Interviewer: What is the target?

Designer: A helix-turn-helix transcriptional regulator from Pseudomonadota, possibly just one domain of it.

Interviewer: And the site?

Designer: It is mostly helical, running from the target's N-terminus through Phe10, Tyr20 and Gln31 to Tyr44, Arg63 and Asp65. Every structure and outcome here is a computed prediction, and none comes from an assay.

Interviewer: The target sequence is: MKLSKALKAFAERAKESDTYWVERAKLDFAQGLEEQRIRAGMTYAAIAEKLGTSAAYISKVFRGDANLTIESMVKLARSTDSKVSIQIVNEKFDAQRWANTISAQAKSVPVQAIRTPTVVRIDKYRQNDDAPRAA

The starting design, an 88-residue minibinder with three helices, is: DEDDIEELMEEAMEELQQLLEAYEEKAEEGEEDREEALVEYLKQIREIQAMMMALVRKNKDPKERKKLRRRLNKMMKKEREIERRFRR

Structure prediction before any mutation:
Amino acid sequence: MKLSKALKAFAERAKESDTYWVERAKLDFAQGLEEQRIRAGMTYAAIAEKLGTSAAYISKVFRGDANLTIESMVKLARSTDSKVSIQIVNEKFDAQRWANTISAQAKSVPVQAIRTPTVVRIDKYRQNDDAPRAA
Amino acid sequence: DEDDIEELMEEAMEELQQLLEAYEEKAEEGEEDREEALVEYLKQIREIQAMMMALVRKNKDPKERKKLRRRLNKMMKKEREIERRFRR
């Protein structure tokens, strides 16, 4: 992330508050819902009709601009043939680092299958495989 | 503090614009390795978006909050257009 010093200081302070995490959760839900809407081939209008609500409300939801109830989240997900799955994780959990670690393991290059088990151990703790493997 | 909110928002908007341009440019390359770079750009985009929404909520004027939210929504639409074009 390429941020000014002032913006970095604000970000650190914001992460100490509920407000930042509320906004993050709303954006994360909206993004997941958008992925499911696209998979299901649905328009915002179709979702609004199915749920008996306005297209304006649906647009607000997909912008991450609505503070939804759990009930609303469930109805929205079900309208796109998906479901809500909720995880509450430790504050120090690094989901991006975890996903990168799992992805690197899953993408063991077939040509180097022999070298992959040898490389993965203690060195992976020091750096999360930032360097390209075999390209 | 609150004197800096508008300045911080403009800085965040500029950074988000630069990230969206980098994301689009990387997506256009078609390189096999681009997925990891795209994930990293999206992570940074989401962090800035959340921070900008938090800045919007600190603004006490409802009309200004609505104007700032519309600006942010415009950039979210651009991000989704890029995804639709290169990723599904």

What does the binder mutation Ala54→His do?

Designer: Ala54, on the second helix, only grazes target Thr19, Tyr20 and Glu23. The calculation has no preference here, so alanine stays. Histidine rests against target Phe10, Ala14, Thr19 and Tyr20, but the added contact brings no predicted benefit.

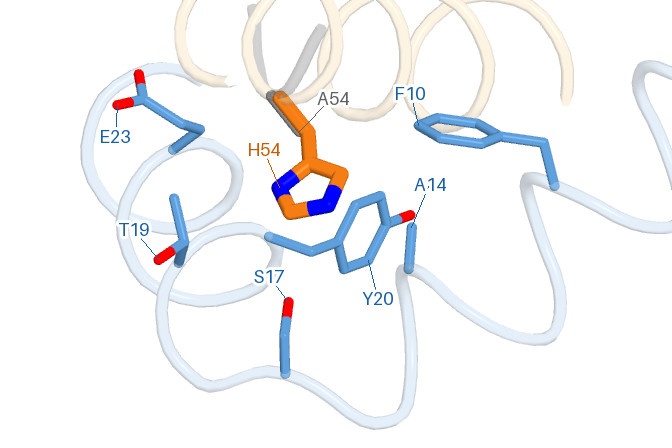
Ala54→His near Phe10, Thr19 and Tyr20, with the old side chain gray, the new one orange and target residues blue. In every panel, a dashed line is a polar contact in that particular model; the text follows the consensus of the predictions, so the two can differ.

Interviewer: What about Glu11→Asp, on the first helix?

Designer: Glu11 hydrogen-bonds to target Ser4. Shortening it is expected to make no real difference, and we keep glutamate. Aspartate loses the bond and just brushes target Leu7, suggesting that the bond contributes little.

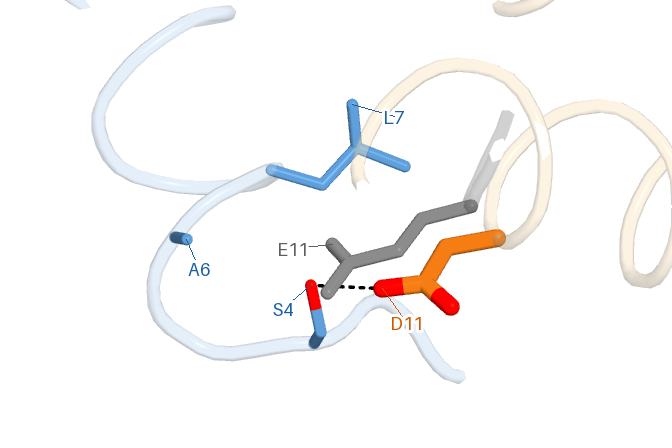
Glu11→Asp beside target Ser4, Ala6 and Leu7.

Interviewer: And Glu11→Ile?

Designer: This replaces the same Ser4 partner with a hydrocarbon. Again the calculation is indifferent, and Glu11 remains. Isoleucine lies against target Leu7, while binder Glu15 picks up a bond to the Ser4 backbone. The position appears tolerant.

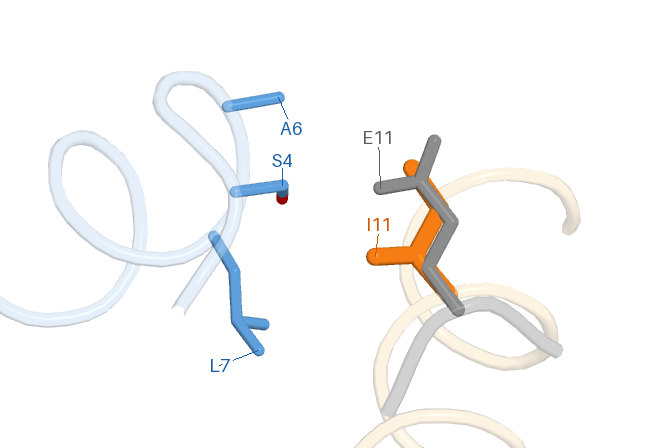
Glu11→Ile beside target Ser4, Ala6 and Leu7.

Interviewer: How does Glu83→Thr fare?

Designer: Glu83, on the third helix, hardly reaches target Gln31. The mutation is expected to help, giving a new best design so far. Threonine has no lasting target contact, so contacts don't explain it. Removing a negative charge near target Glu34 and Glu35 might matter.

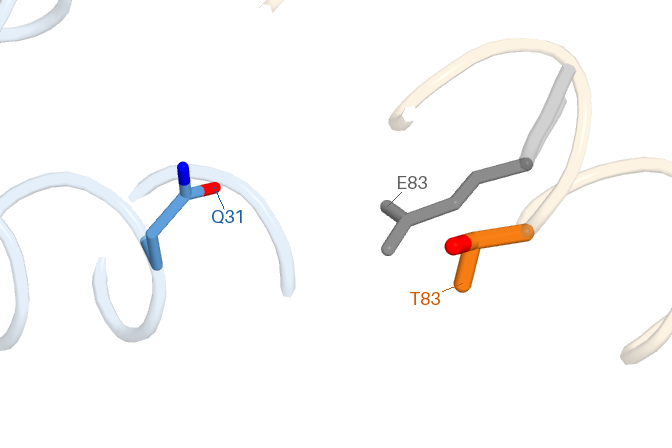
Glu83→Thr with target Gln31.

Interviewer: What happens with Met51→Leu?

Designer: Met51, in the middle of the second helix, nestles against target Leu7, Phe10, Ala11 and Tyr20. The calculation favors leucine, and it is carried forward. It touches Ala11 and Tyr20, while binder Ala54 now meets Phe10. A less flexible hydrophobic side chain may settle more easily into this patch.

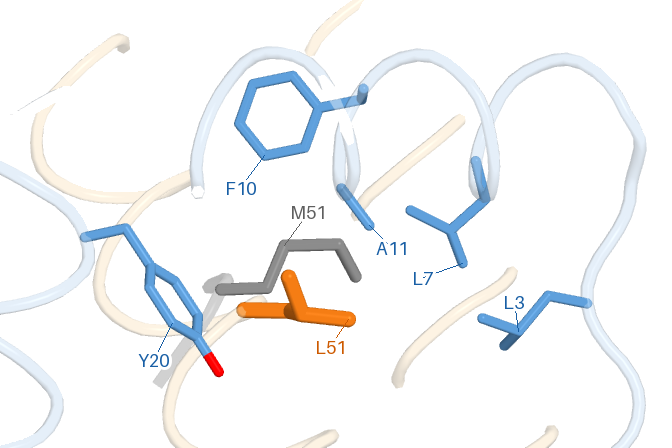
Met51→Leu among target Leu7, Phe10, Ala11 and Tyr20.

Interviewer: And the combination Leu19→Lys/Lys43→Phe/Gln49→Glu?

Designer: Leu19 leans on target Met1, Lys43 on Gln96, and Gln49 skims Leu27 and Gln31. Together the mutations are expected to hurt badly, so they are dropped. The complex has no reliably predicted arrangement. New charges beside hydrophobic Met1 and Leu27 could be responsible, as could the bulky ring, but the effects can't be separated.

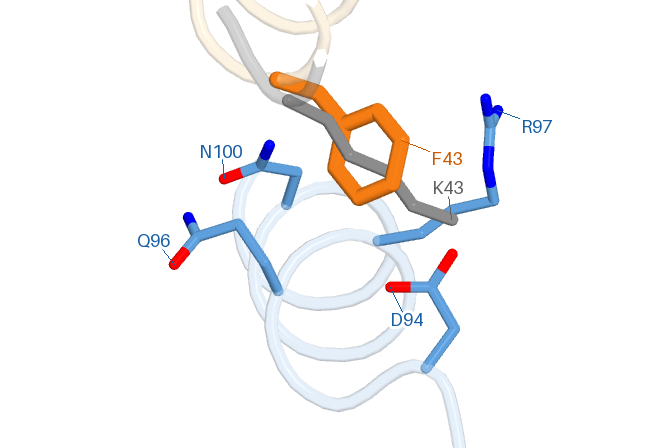
Lys43→Phe with target Asp94, Gln96, Arg97 and Asn100.

Interviewer: What of Glu15→Asp/Leu55→Glu/Arg80→Glu?

Designer: Glu15 lies along target Met1, Lys2 and Leu3, bonding to the Lys2 backbone. Leu55 touches Phe10. Arg80 contacts Glu34 and hydrogen-bonds to Tyr44 and the Phe62 backbone. This set is strongly disfavored and discarded. The binder shifts, with Asp15 moving to Ser4 and Leu7, Glu55 still against Phe10, and Glu80 losing its partners. Charge against an aromatic ring and the loss of arginine's bonds are both plausible costs, though neither is isolated.

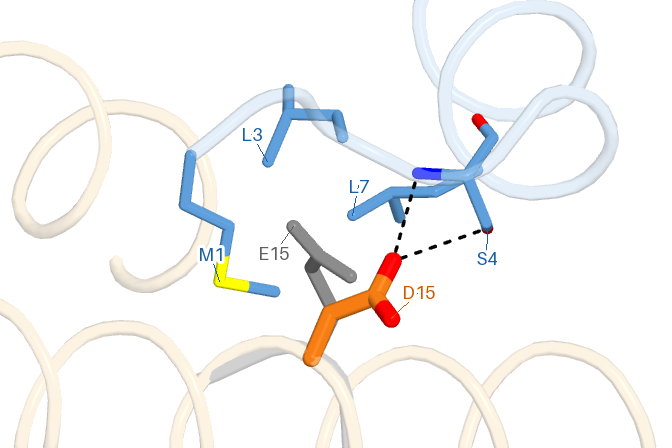
Glu15→Asp near target Met1, Leu3, Ser4 and Leu7, with the old binder overlaid on the new pose.

Interviewer: What does the calculation make of Leu51→Lys?

Designer: Leu51 sits against target Ala11 and Tyr20. Lysine is heavily disfavored, so leucine stays. No trustworthy binding mode emerges, probably because a patch that accepts methionine or leucine cannot compensate for burying a charge.

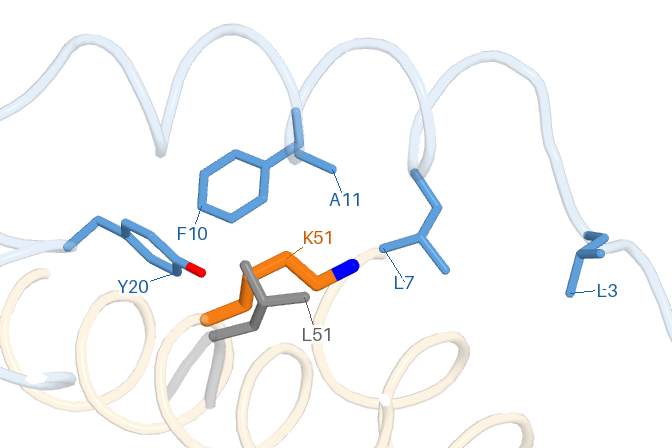
Leu51→Lys among target Leu7, Phe10, Ala11 and Tyr20.

Interviewer: And Lys43→Ser?

Designer: Lys43, on the second helix, rests on target Gln96. Serine is expected to help and joins the best design so far. It only brushes target Arg24, while binder Ala12 regains contact with Leu7. Taking a positive charge away from that arginine may be the benefit.

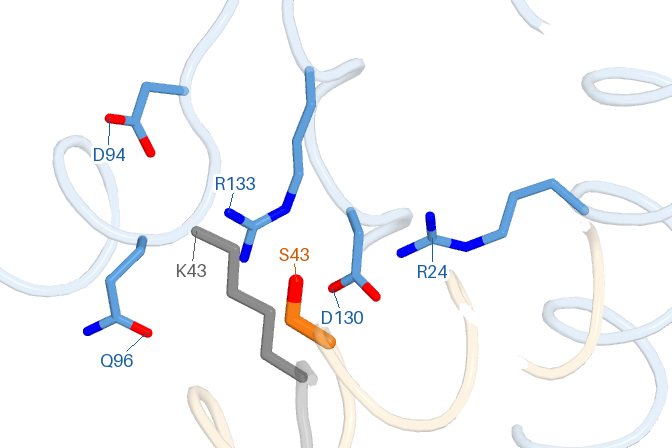
Lys43→Ser near target Arg24, Asp94 and Gln96.

Interviewer: How about Val39→Pro?

Designer: Val39 makes glancing contact with target Gln96. Proline is disfavored by the calculation and left out. It finds no stable partner, and since it lacks a backbone NH, it may disturb the second helix.

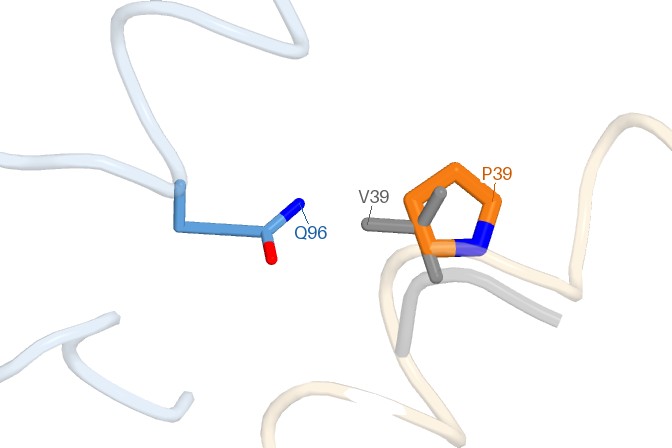
Val39→Pro with target Gln96.

Interviewer: What does Arg87→Leu do?

Designer: Arg87, in the binder's C-terminal tail, forms a salt bridge with target Glu35. The swap is expected to hurt, so arginine is retained. Leucine still touches Glu35 but cannot pair with its charge, which likely explains the loss.

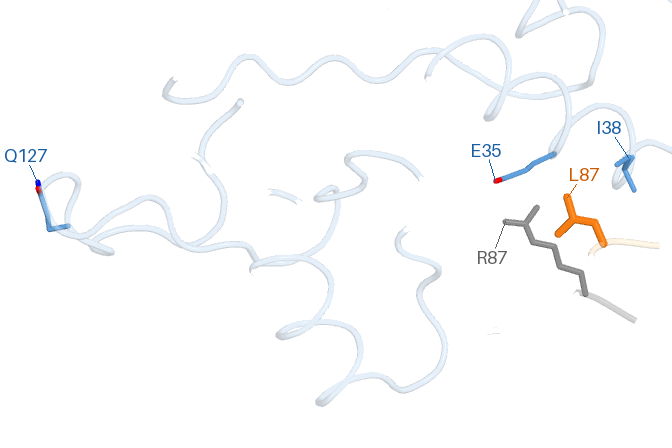
Arg87→Leu near target Glu35 and Ile38.

Interviewer: And Arg46→Phe?

Designer: Arg46, on the second helix, lies against target Arg24 and Gln31 and hydrogen-bonds to the latter. The calculation strongly disfavors phenylalanine, and we keep Arg46. The ring touches Gln31 without bonding, and the binder moves. This polar spot, close to target Asp28, seems to suit a flexible, positively charged donor.

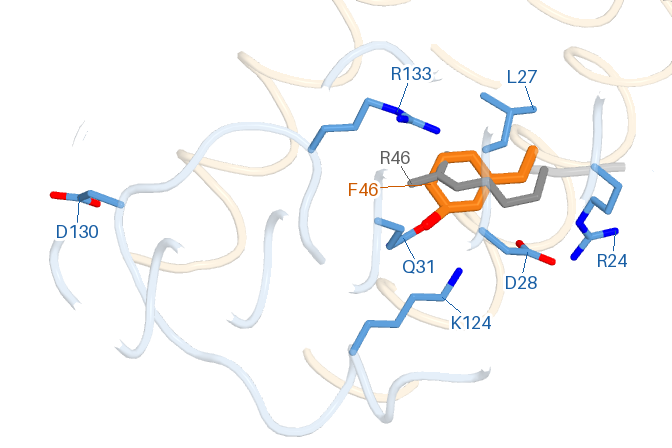
Arg46→Phe among target Arg24, Leu27, Asp28 and Gln31.

Interviewer: What about Glu35→Lys in the binder?

Designer: That glutamate, on the second helix, has no persistent target contact. Reversing its charge is expected to hurt, so it stays. Lysine has no such contact either, leaving the cause unclear, although longer-range repulsion from target Lys124 is possible.

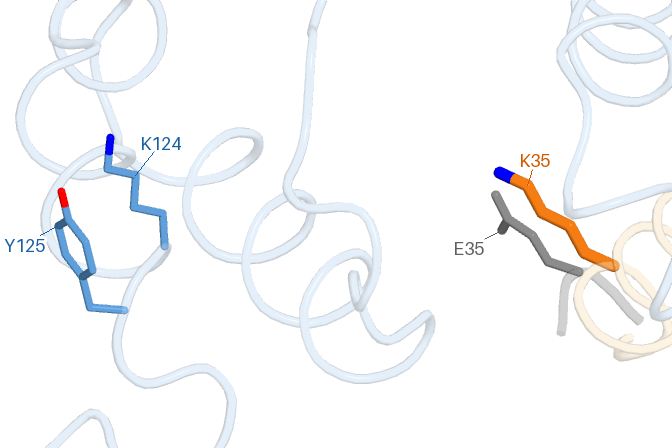
Binder Glu35→Lys with target Lys124 and Tyr125.

Interviewer: How does Ser43→Asn compare?

Designer: Ser43 just reaches target Arg24. Asparagine is expected neither to help nor to hurt, and serine remains. It hydrogen-bonds to Arg24, while binder Ala12 loses Leu7. Either small, neutral, polar residue appears to serve.

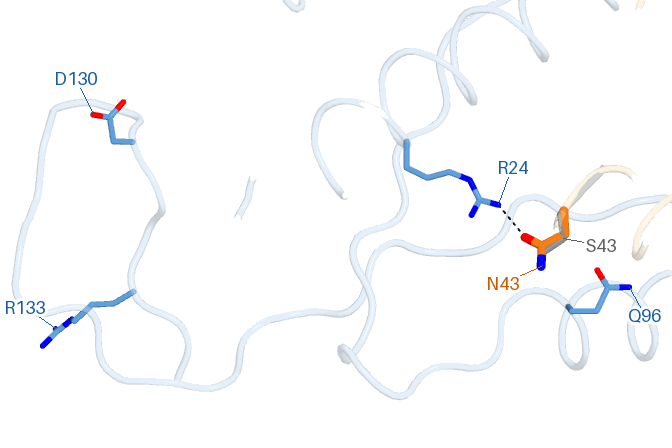
Ser43→Asn near target Arg24 and Gln96.

Interviewer: And Glu15→Ala?

Designer: Here Glu15, on the first helix, lies against target Lys2. The calculation disfavors alanine, so it is not kept. It touches Met1 instead and the pose changes. Glutamate's reach and charge may help hold the target's N-terminus in place.

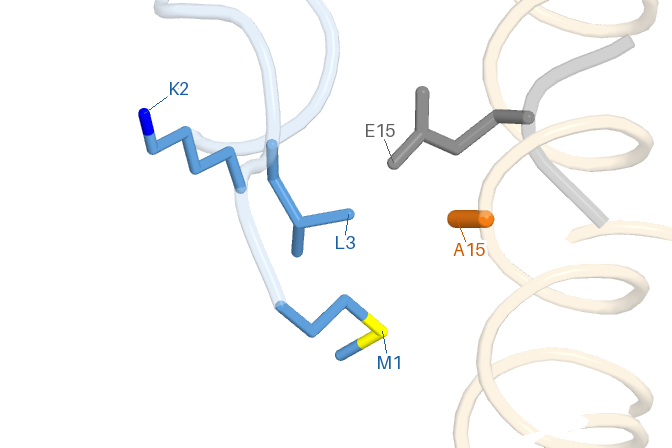
Glu15→Ala beside target Met1, Lys2 and Leu3.

Interviewer: What happens with Glu47→Lys?

Designer: Glu47, on the second helix, contacts target Met1 and forms a salt bridge with Lys15. A large penalty is expected, and glutamate stays. Lysine merely grazes target Arg24, and binder Glu15, Met76 and Arg80 lose contacts too. Replacing attraction with repulsion near Lys15 and Arg24 probably loosens the wider interface.

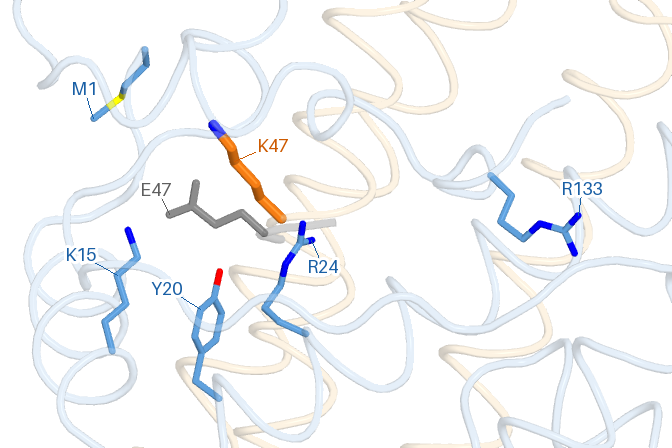
Glu47→Lys among target Met1, Lys15, Tyr20 and Arg24.

Interviewer: And Leu42→Ser/Asn73→Asp/Arg84→Glu?

Designer: Leu42 skims target Gln31, and Asn73 rests on Arg63. Arg84 pairs with Glu34 but sits near the like charge of Arg37. The trio is favored by the calculation and carried forward. The binder repositions, with Ser42 brushing Gln31 and Glu35, and Asp73 brushing Arg63. Glu84 forms a salt bridge with Arg37 and touches Ile38, though it now faces Glu34's like charge. Better charge matching may contribute, but no single mutation can be credited.

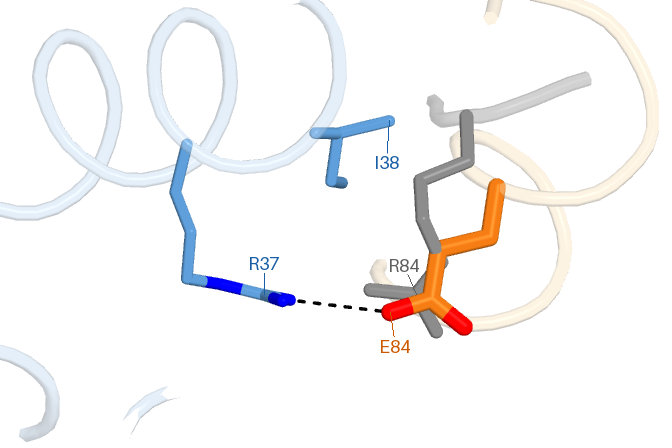
Arg84→Glu near target Arg37 and Ile38, with the old binder overlaid on the new pose.

Interviewer: Which design is best overall?

Designer: That one, carrying Leu42→Ser/Lys43→Ser/Met51→Leu/Asn73→Asp/Glu83→Thr/Arg84→Glu. The calculation favors it greatly over the start and is confident in its interface. Its sequence is: DEDDIEELMEEAMEELQQLLEAYEEKAEEGEEDREEALVEYSSQIREIQALMMALVRKNKDPKERKKLRRRLDKMMKKEREITERFRR

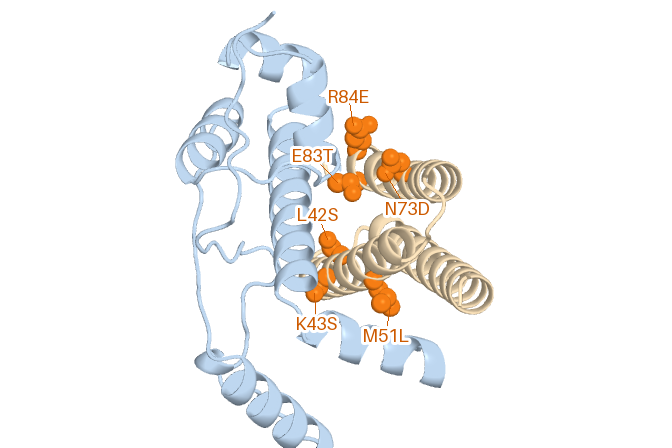
The final complex, with the target pale blue, the binder pale orange and side chains differing from the start as orange spheres.

Interviewer: So what does this target want from a binder?

Designer: The predictions favor a hydrophobic center, with binder Leu51, supported by Leu8 and Leu55, covering the target's Leu7, Phe10 and Ala11 patch. Around it they favor binder Glu47 facing Lys15, Glu15 along the N-terminus, Arg46 at Gln31 and Arg87 facing the target's Glu35. Position 43 does best small and neutral, and threonine is preferred to glutamate at 83. Binder Arg80 at Tyr44 and Glu84 at Arg37 also line the modelled interface, though their evidence comes only from combined mutations.

The predictions argue against lysine at binder positions 35, 47 and 51, phenylalanine at 46, proline at 39, and stripping the charge from 15 or 87. Extra contacts alone, as with His54 or Asn43, bring no expected gain.